A three-helix minibinder against a Jannaschia DUF2383 protein

The surface covered by the binder was a largely helical face of a DUF2383 domain-containing protein from an unclassified Jannaschia. It combined a stretch of leucine, phenylalanine, methionine and tryptophan side chains with polar and charged groups along its edges. The binder had 72 residues, arranged in three helices.

Target sequence: MATPAVSALHSVNSAINDVLSGYETLKDRAQSEILGIARDLDALHRQHAAAIQARLAAHGEATDDGSVRGTVNKAATTLRDWVGSLDADALSFVRMGEEMLLGVYDSALKNWDAADGPEDRALVAEQHAELDARVKALPKS

Starting binder sequence: SEEFERRLGEVREAADDTLEKYRRTGYGAGGVMPVRTLYSHLAKQSTPEERARVEREHAEFVRLVKEIAAAQ

Predicted complex (target, then binder):
């Protein structure tokens, strides 16, 4: 059975990979300022995912290496049909994804007994604080 | 209205696709960002009654993604 620490690490890893795949949708569709923001967040997410994956490996867990990134999804197609391009909605797109990821972090930490893997919990809490600060610094709509 | 119902139906289909992929593979194929954006976009263009429906479904989508992520 997975421990609370392993379960939380998997939960965050899954959500990070979804956000990274979401940014692939944005790369060819947004203006340079928003692309800069997205690239900075993408880099942060890759750094965070690598640390999470290292901890999962230390626990003997198989890790998702993100090999499914770039898969076409129906939601991205529908959004393109509705707006044509992401320039006007790019900040909302980024914010919606980042706030969901913060929510997954928060839920994982809330359900995480601090006595179970305190170093892993501290890592996840640090990542959450870094991300929260970046999202709070995003331009207002 | 007929246009609202059609658009809400499209968002539901996109949300279901994302949730199904999340359940099957542990990851939504990058669908969470665009689904949330679609719900937000539709809510801004809706009457108060329509917006309440959109926001309720949006909240349910968010809840389900969190549940699926936690089950990983």
């Amino acid at each position: 059975m997975a421990t609370p620490a392993v379960s939380a690490l998997h939960s965050v890893n899954s959500a990070i990979n979804d956000v990274l795949s979401g940014y692939e949708t944005l790369k060819d569709r947004a203006q340079s300022e928003i692309l800069g923001i997205a690239r900075d967040l993408d880099a942060l997410h890759r750094q965070h995912a690598a640390a999470i994956q290292a901890r999962l490996a230390a626990h003997g867990e198989a890790t998702d290496d993100g090999s499914v990134r770039g898969t076409v999804n129906k939601a991205a197609t529908t959004l393109r049909d509705w707006v044509g391009s992401l320039d006007a909605d790019a900040l909302s797109f980024v914010r919606m994804g980042e706030e969901m990821l913060l929510g997954v972090y928060d839920s994982a930490l809330k359900n995480w007994d601090a006595a179970d893997g305190p170093e892993d919990r501290a890592l996840v809490a640090e990542q959450h604080a870094e991300l929260d600060a970046r999202v709070k610094a995003l331009p207002k709509s | 209205s007929e246009e609202f119902e059609r658009r809400l139906g499209e968002v539901r289909e996109a949300a279901d696709d994302t949730l199904e992929k999340y359940r099957r593979t542990g990851y939504g194929a990058g669908g969470v960002m665009p689904v949330r954006t679609l719900y937000s976009h539709l809510a801004k263009q809706s009457t108060p009654e329509e917006r309440a429906r959109v926001e309720r479904e949006h909240a349910e989508f968010v809840r389900l993604v969190k549940e699926i992520a936690a089950a990983q």

All structures were predictions, and every effect on binding was computed from them rather than measured.

In the starting model, the binder's first helix lay against target Lys74, Ala75 and Trp82. The following loop and the start of the second helix met target Asp18, the rest of that helix ran past target Leu79 and Phe93, and the third helix reached target Met100. Each variant carried one mutation in the binder and was compared with the working design, meaning the best design up to that point.

Variant 1. V65R placed an arginine in the third helix, where binder Val65 had rested against target Met100. Predicted affinity decreased. The arginine found no steady partner, the binder shifted, and hydrogen bonds to target Ser14 and Lys74 were lost. A long, charged side chain was probably a poor substitute for a compact hydrocarbon next to methionine.

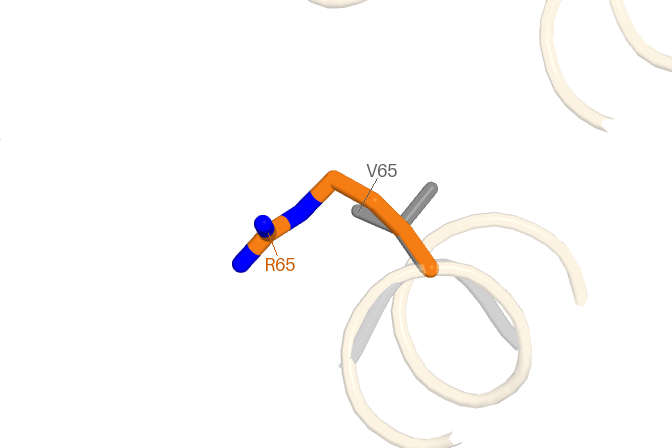
V65R, with the old binder laid onto the new pose, the old side chain in gray and the new in orange; target residues, blue in these close-ups, are too distant to appear here. Dashes in these pictures mark polar contacts in a single prediction; only those that persist from model to model count as bonds in the text.

Variant 2. T37V exchanged a hydroxyl for a methyl group in the second helix, where binder Thr37 had touched target Leu79. The result was a large increase in predicted affinity. Val37 packed against target Leu26, Leu86 and Phe93, and the binder settled into a new position, with its Tyr22 reaching target Met100 and its Tyr27 giving up a hydrogen bond to target Ser21. Valine has nearly the shape of threonine, so the gain plausibly came from no longer burying a hydroxyl among nonpolar groups, although the repositioning may also have contributed. T37V entered the working design.

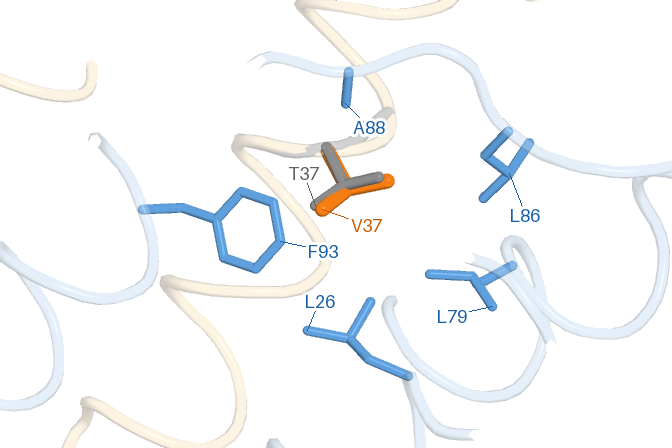
T37V among target Leu26, Leu79, Leu86, Ala88 and Phe93, with the old binder laid onto the new pose.

Variant 3. G28Q added a side chain to the loop before the second helix, where the backbone of binder Gly28 had hydrogen-bonded to target Asp18. Predicted affinity decreased sharply. Gln28 only grazed target Ser14 and Asp18, the backbone bond disappeared, and the binder moved, pulling its Tyr27 off target Ser14 and Ala15. Glycine can adopt backbone angles that strain other residues, and the turn may have needed that freedom, or simply the lack of a side chain, to approach the aspartate.

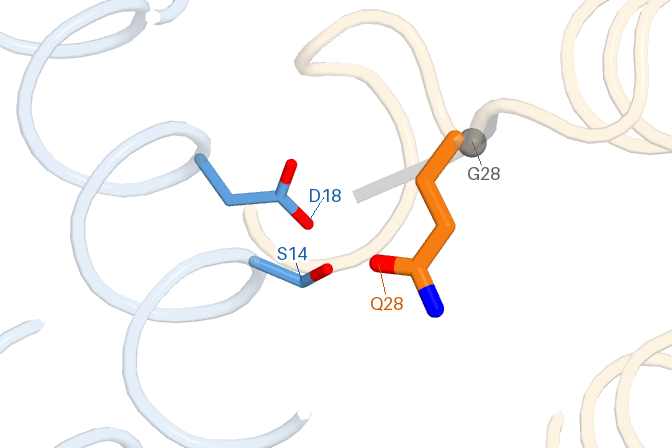
G28Q beside target Ser14 and Asp18, with the old binder laid onto the new pose.

Variant 4. D16N removed a negative charge from the first helix, at binder Asp16, which had no lasting contact with the target. A large decrease in predicted affinity followed. Asn16 had no partner either, yet the binder shifted, its Tyr22 leaving target Met100 and its Tyr27 leaving target Ala15 and Asp18. The contacts at position 16 did not explain the loss, and an indirect effect on the binder's own structure was only a possibility.

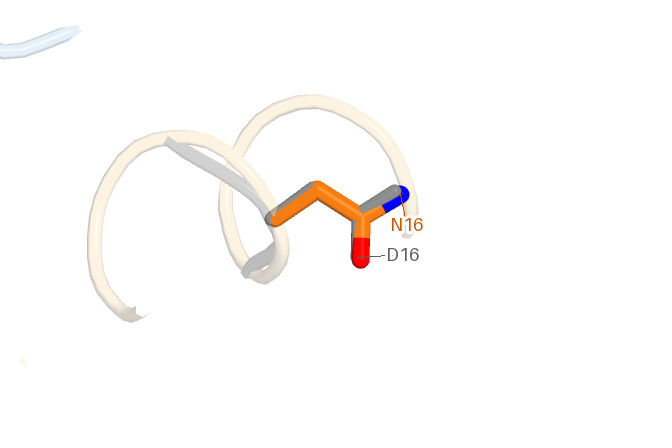
D16N, with the old binder laid onto the new pose and no target residue near enough to be drawn.

Variant 5. A29R changed the start of the second helix. Binder Ala29 had hydrogen-bonded to target Asp18 through its backbone while packing against target Gly97 and Met100. Predicted affinity decreased steeply. Arg29 kept none of these interactions and merely brushed Asp18 from a displaced position. A glycine in a target helix leaves a shallow hollow that a methyl group can occupy, and arginine was probably too large for it, despite the opposite charge nearby.

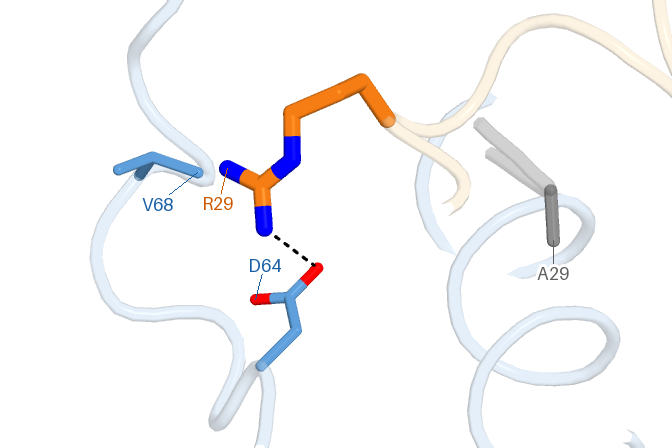
A29R near target Asp64 and Val68, with the old binder laid onto the new pose.

Variant 6. Y27K replaced the aromatic residue of the loop. Binder Tyr27 had lain across target Ser11, Ser14, Ala15, Asp18 and Val104, with a hydrogen bond to Ser11. The mutation caused a large decrease in predicted affinity. Lys27 made only a glancing approach to target Asp64, and as the binder moved, its Gly28 and Ala29 lost their backbone bonds to Asp18. The broad ring had apparently both covered a patch of small side chains and steadied the loop, tasks for which a thin, flexible lysine is poorly suited.

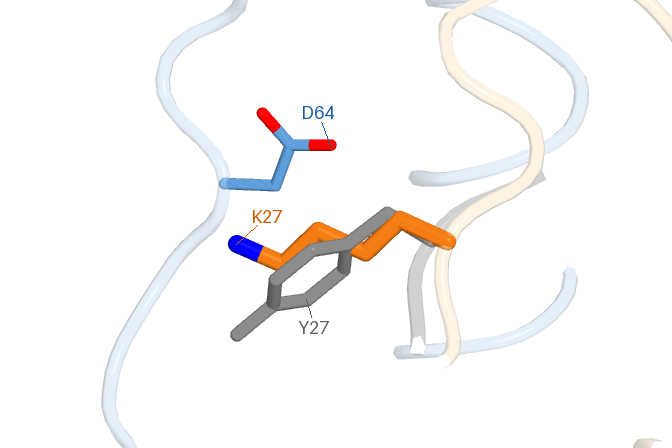
Y27K near target Asp64, with the old binder laid onto the new pose.

Variant 7. R36Q put a shorter, neutral side chain in the second helix, where binder Arg36 had leaned on target Phe93 and Met96. Predicted affinity increased. Gln36 retained only the Phe93 contact, but with the overall placement unchanged, binder Met33, Leu38 and His41 gained contacts with target Leu26, Ala75 and Val83, respectively. A few contacts elsewhere lapsed. Removing a bulky charged group from the edge of the nonpolar patch may have let the helix seat more closely. R36Q joined T37V in the working design.

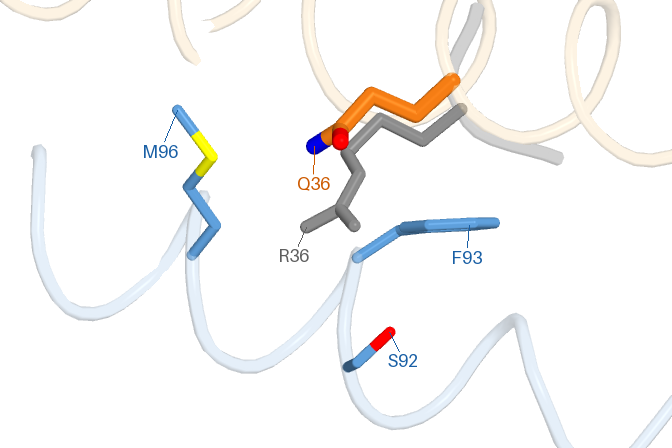
R36Q alongside target Ser92, Phe93 and Met96.

Variant 8. H41W enlarged a ring farther along the second helix. Binder His41 had packed against target Trp82 and Val83 and hydrogen-bonded to the backbone of Trp82. Predicted affinity was essentially unchanged. Trp41 touched the same two residues without the hydrogen bond, so its greater nonpolar surface may have just offset the lost polar interaction. The working design kept histidine.

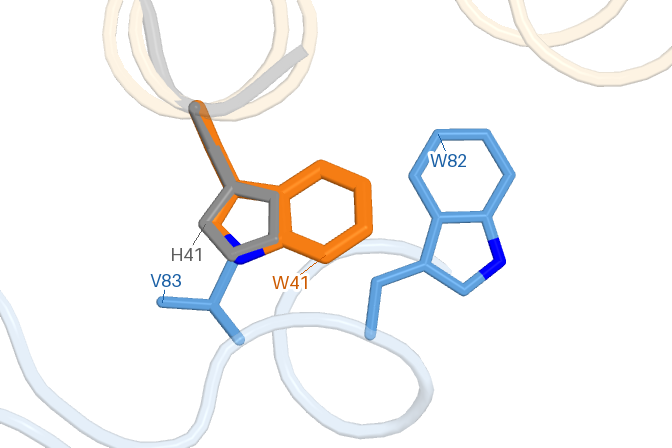
H41W against target Trp82 and Val83.

Variant 9. G31A added a methyl group early in the second helix, where binder Gly31 had made only marginal contact with target Asn73 and Ala75. There was no appreciable change in predicted affinity. Ala31 remained just as loosely associated with them, and a few contacts came and went elsewhere. This glycine, unlike Gly28, seemed to have room for a small side chain, but the addition brought no benefit and was not retained.

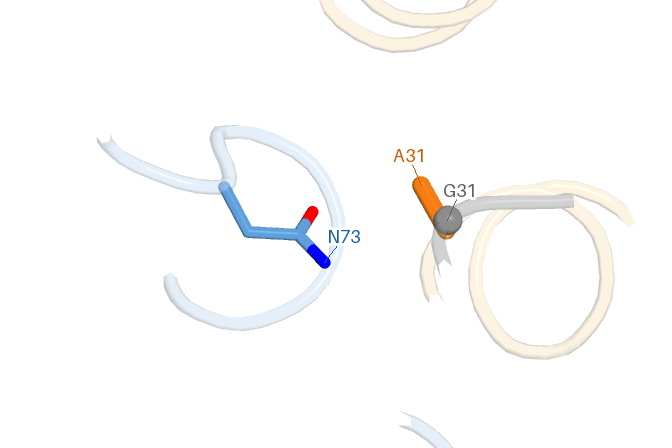
G31A next to target Asn73.

Variant 10. V11F introduced an aromatic ring in the first helix, where binder Val11 had packed against target Trp82. Predicted affinity stayed about level. Phe11 reached target Thr78 as well as Trp82, but binder Leu38 and His41 both stopped packing on the tryptophan. The larger residue appeared to redistribute contact around Trp82 without adding to it, and valine stayed.

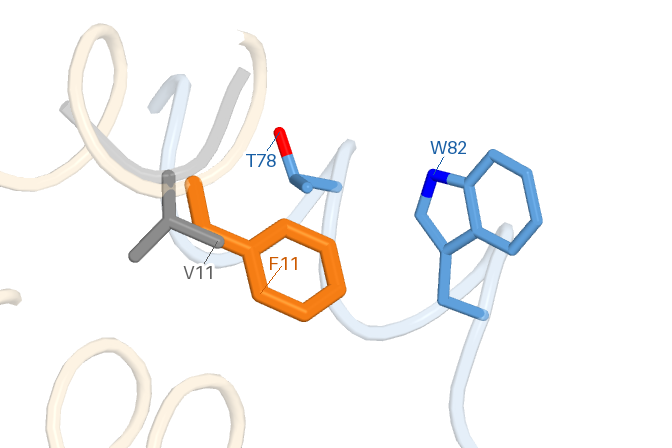
V11F with target Thr78 and Trp82.

Variant 11. G28R put a positive charge at binder Gly28, whose backbone was hydrogen-bonded to target Asp18. Predicted affinity decreased greatly. Arg28 did form a salt bridge with Asp18 and a hydrogen bond to target Ser14, but the backbone bond was gone and the binder shifted, separating its Tyr27 from target Ser11 and its Tyr22 from target Met100. Together with G28Q, this suggested that the shape of the glycine turn mattered more than the polar contacts a side chain could offer.

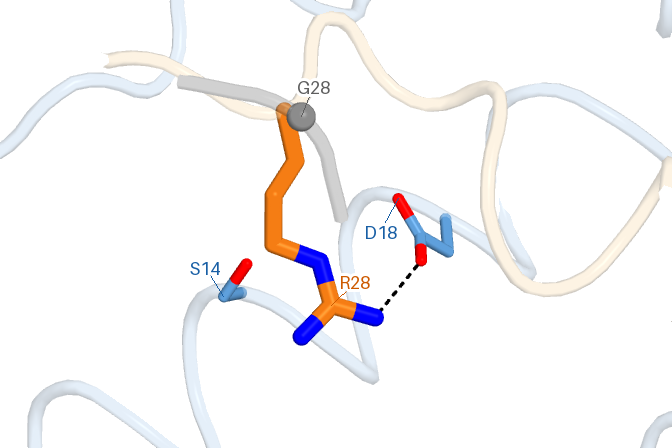
G28R beside target Ser14 and Asp18, with the old binder laid onto the new pose.

Variant 12. V65I lengthened binder Val65, which by now lay against both Met96 and Met100 of the target, by one carbon. The variant matched the working design in predicted affinity, or nearly so, and was not adopted. Ile65 kept both methionine contacts. Set beside the earlier arginine, this implied that the site suited a branched nonpolar residue and was fairly indifferent to a small difference in size.

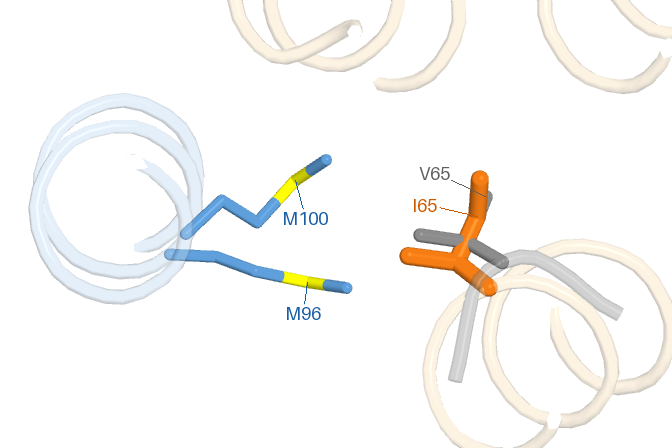
V65I against target Met96 and Met100.

Variant 13. A29D introduced a carboxylate at binder Ala29, which had packed on target Gly97 and Met100 with its backbone bonded to target Asp18. The decrease in predicted affinity was large. Asp29 kept that backbone bond and added hydrogen bonds to target Thr71 and Asn73, but it left Gly97 and Met100, and the binder's loop slid back toward contacts seen in the starting model. A charged group was probably unwelcome in the small nonpolar site, and repulsion from Asp18 may have added to the cost.

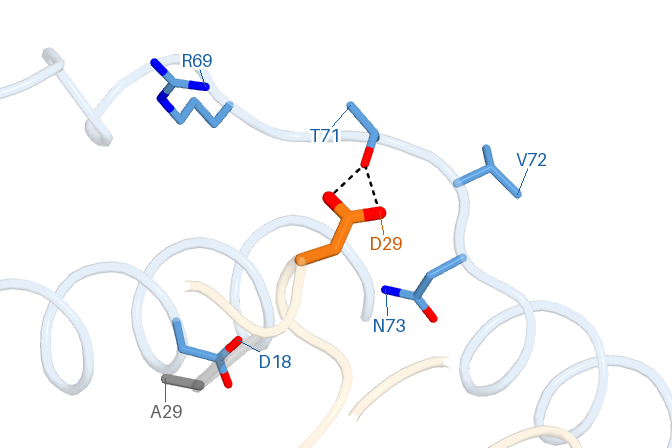
A29D among target Asp18, Arg69, Thr71, Val72 and Asn73, with the old binder laid onto the new pose.

Variant 14. K21H altered the later part of the first helix, where binder Lys21 had touched target Thr71. Predicted affinity hardly moved. His21 lost that contact and came only into slight contact with target Asp18, while binder Tyr27 and Gly28 each lost a hydrogen bond. The lysine's contact was presumably peripheral, and the result also showed that one loop bond to Asp18 could lapse at little predicted cost when the binder held its place. Lysine was kept.

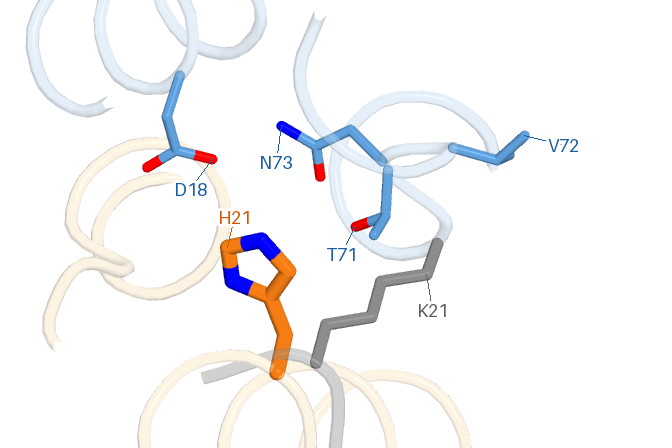
K21H near target Asp18, Thr71, Val72 and Asn73.

Variant 15. M33I substituted a branched side chain in the second helix, where binder Met33 had nestled among target Gly22, Leu26, Val94 and Gly97. The effect on predicted affinity was negligible. Ile33 kept the last three contacts and traded Gly22 for target Phe93. The pocket seemed to accept either shape of medium-sized nonpolar residue, and methionine remained in the working design.

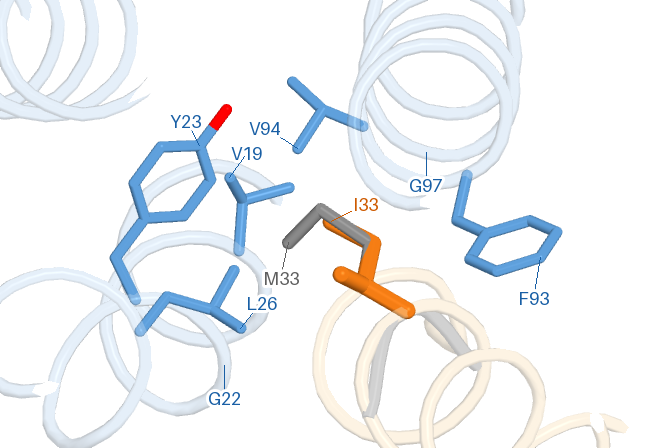
M33I surrounded by target Val19, Gly22, Tyr23, Leu26, Phe93, Val94 and Gly97.

Variant 16. S40A removed the hydroxyl of binder Ser40, a second-helix residue that had hydrogen-bonded to target Asp89 and packed against target Phe93. Predicted affinity remained much the same. Ala40 preserved the packing and lost only the hydrogen bond. Such a bond often contributes little when water can satisfy both partners equally well, which may have been the case here. The mutation was not carried forward.

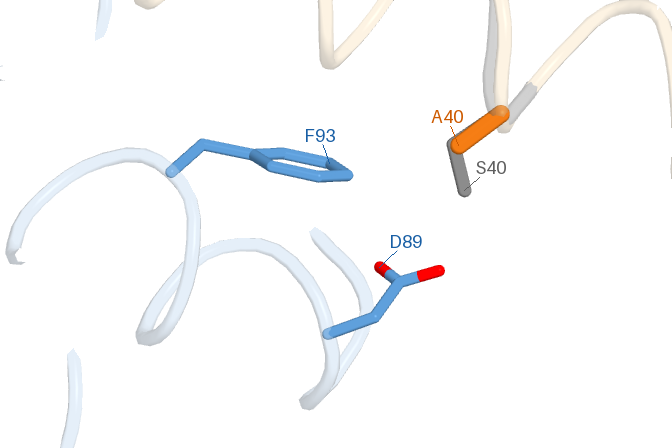
S40A beside target Asp89 and Phe93.

Variant 17. A29K placed a lysine at binder Ala29, the residue bonded through its backbone to target Asp18 and packed against target Gly97 and Met100. Once tested, it showed a large decrease in predicted affinity. The binder stayed in place, and Lys29 retained the backbone bond and the Met100 contact while adding a salt bridge to Asp18, but the Gly97 contact was lost. Arginine, aspartate and lysine had thus all given up Gly97, which suggested a close-fitting site unsuited to a larger, charged group of either sign.

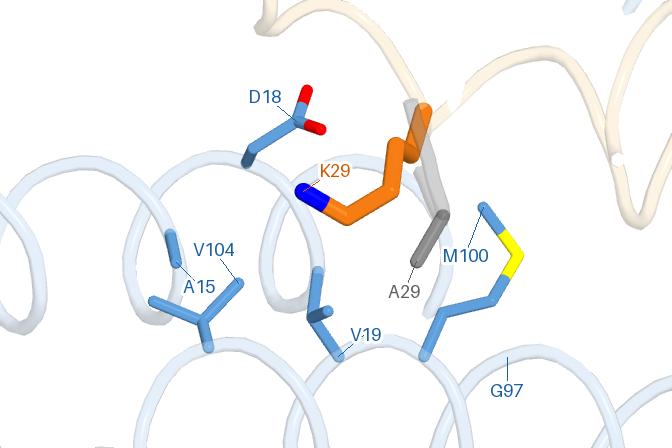
A29K among target Ala15, Asp18, Val19, Gly97, Met100 and Val104.

The best design overall was R36Q/T37V, which had a far higher predicted affinity than the starting binder and a confidently modelled interface.

Final binder sequence: SEEFERRLGEVREAADDTLEKYRRTGYGAGGVMPVQVLYSHLAKQSTPEERARVEREHAEFVRLVKEIAAAQ

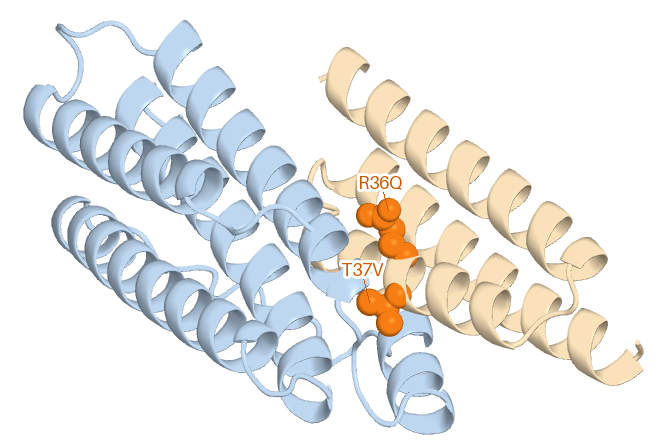
The final complex, with the target in pale blue, the binder in pale orange and the side chains changed by R36Q/T37V as orange spheres.

The predictions favored a binder that laid nonpolar side chains from its second helix into the patch formed by target Leu26, Leu79, Leu86, Phe93 and Val94. Binder position 37 did much better with valine than threonine, position 33 took methionine or isoleucine, and position 36 preferred neutral glutamine to arginine. Valine or isoleucine at binder position 65 suited target Met96 and Met100. Binder positions 11, 38 and 41 enclosed target Trp82, where larger rings at 11 or 41 brought no predicted gain.

Around target Asp18, the predictions favored recognition through the backbone of binder residues 28 to 30, with a broad tyrosine ring at 27, glycine at 28 and a small alanine at 29. The changes to avoid were long polar side chains at 28, charged ones at 27, 29 or 65, and, for reasons the contacts did not reveal, asparagine in place of binder Asp16. Even a new salt bridge to Asp18 did not make up, in predicted affinity, for disturbing the close fit of this turn.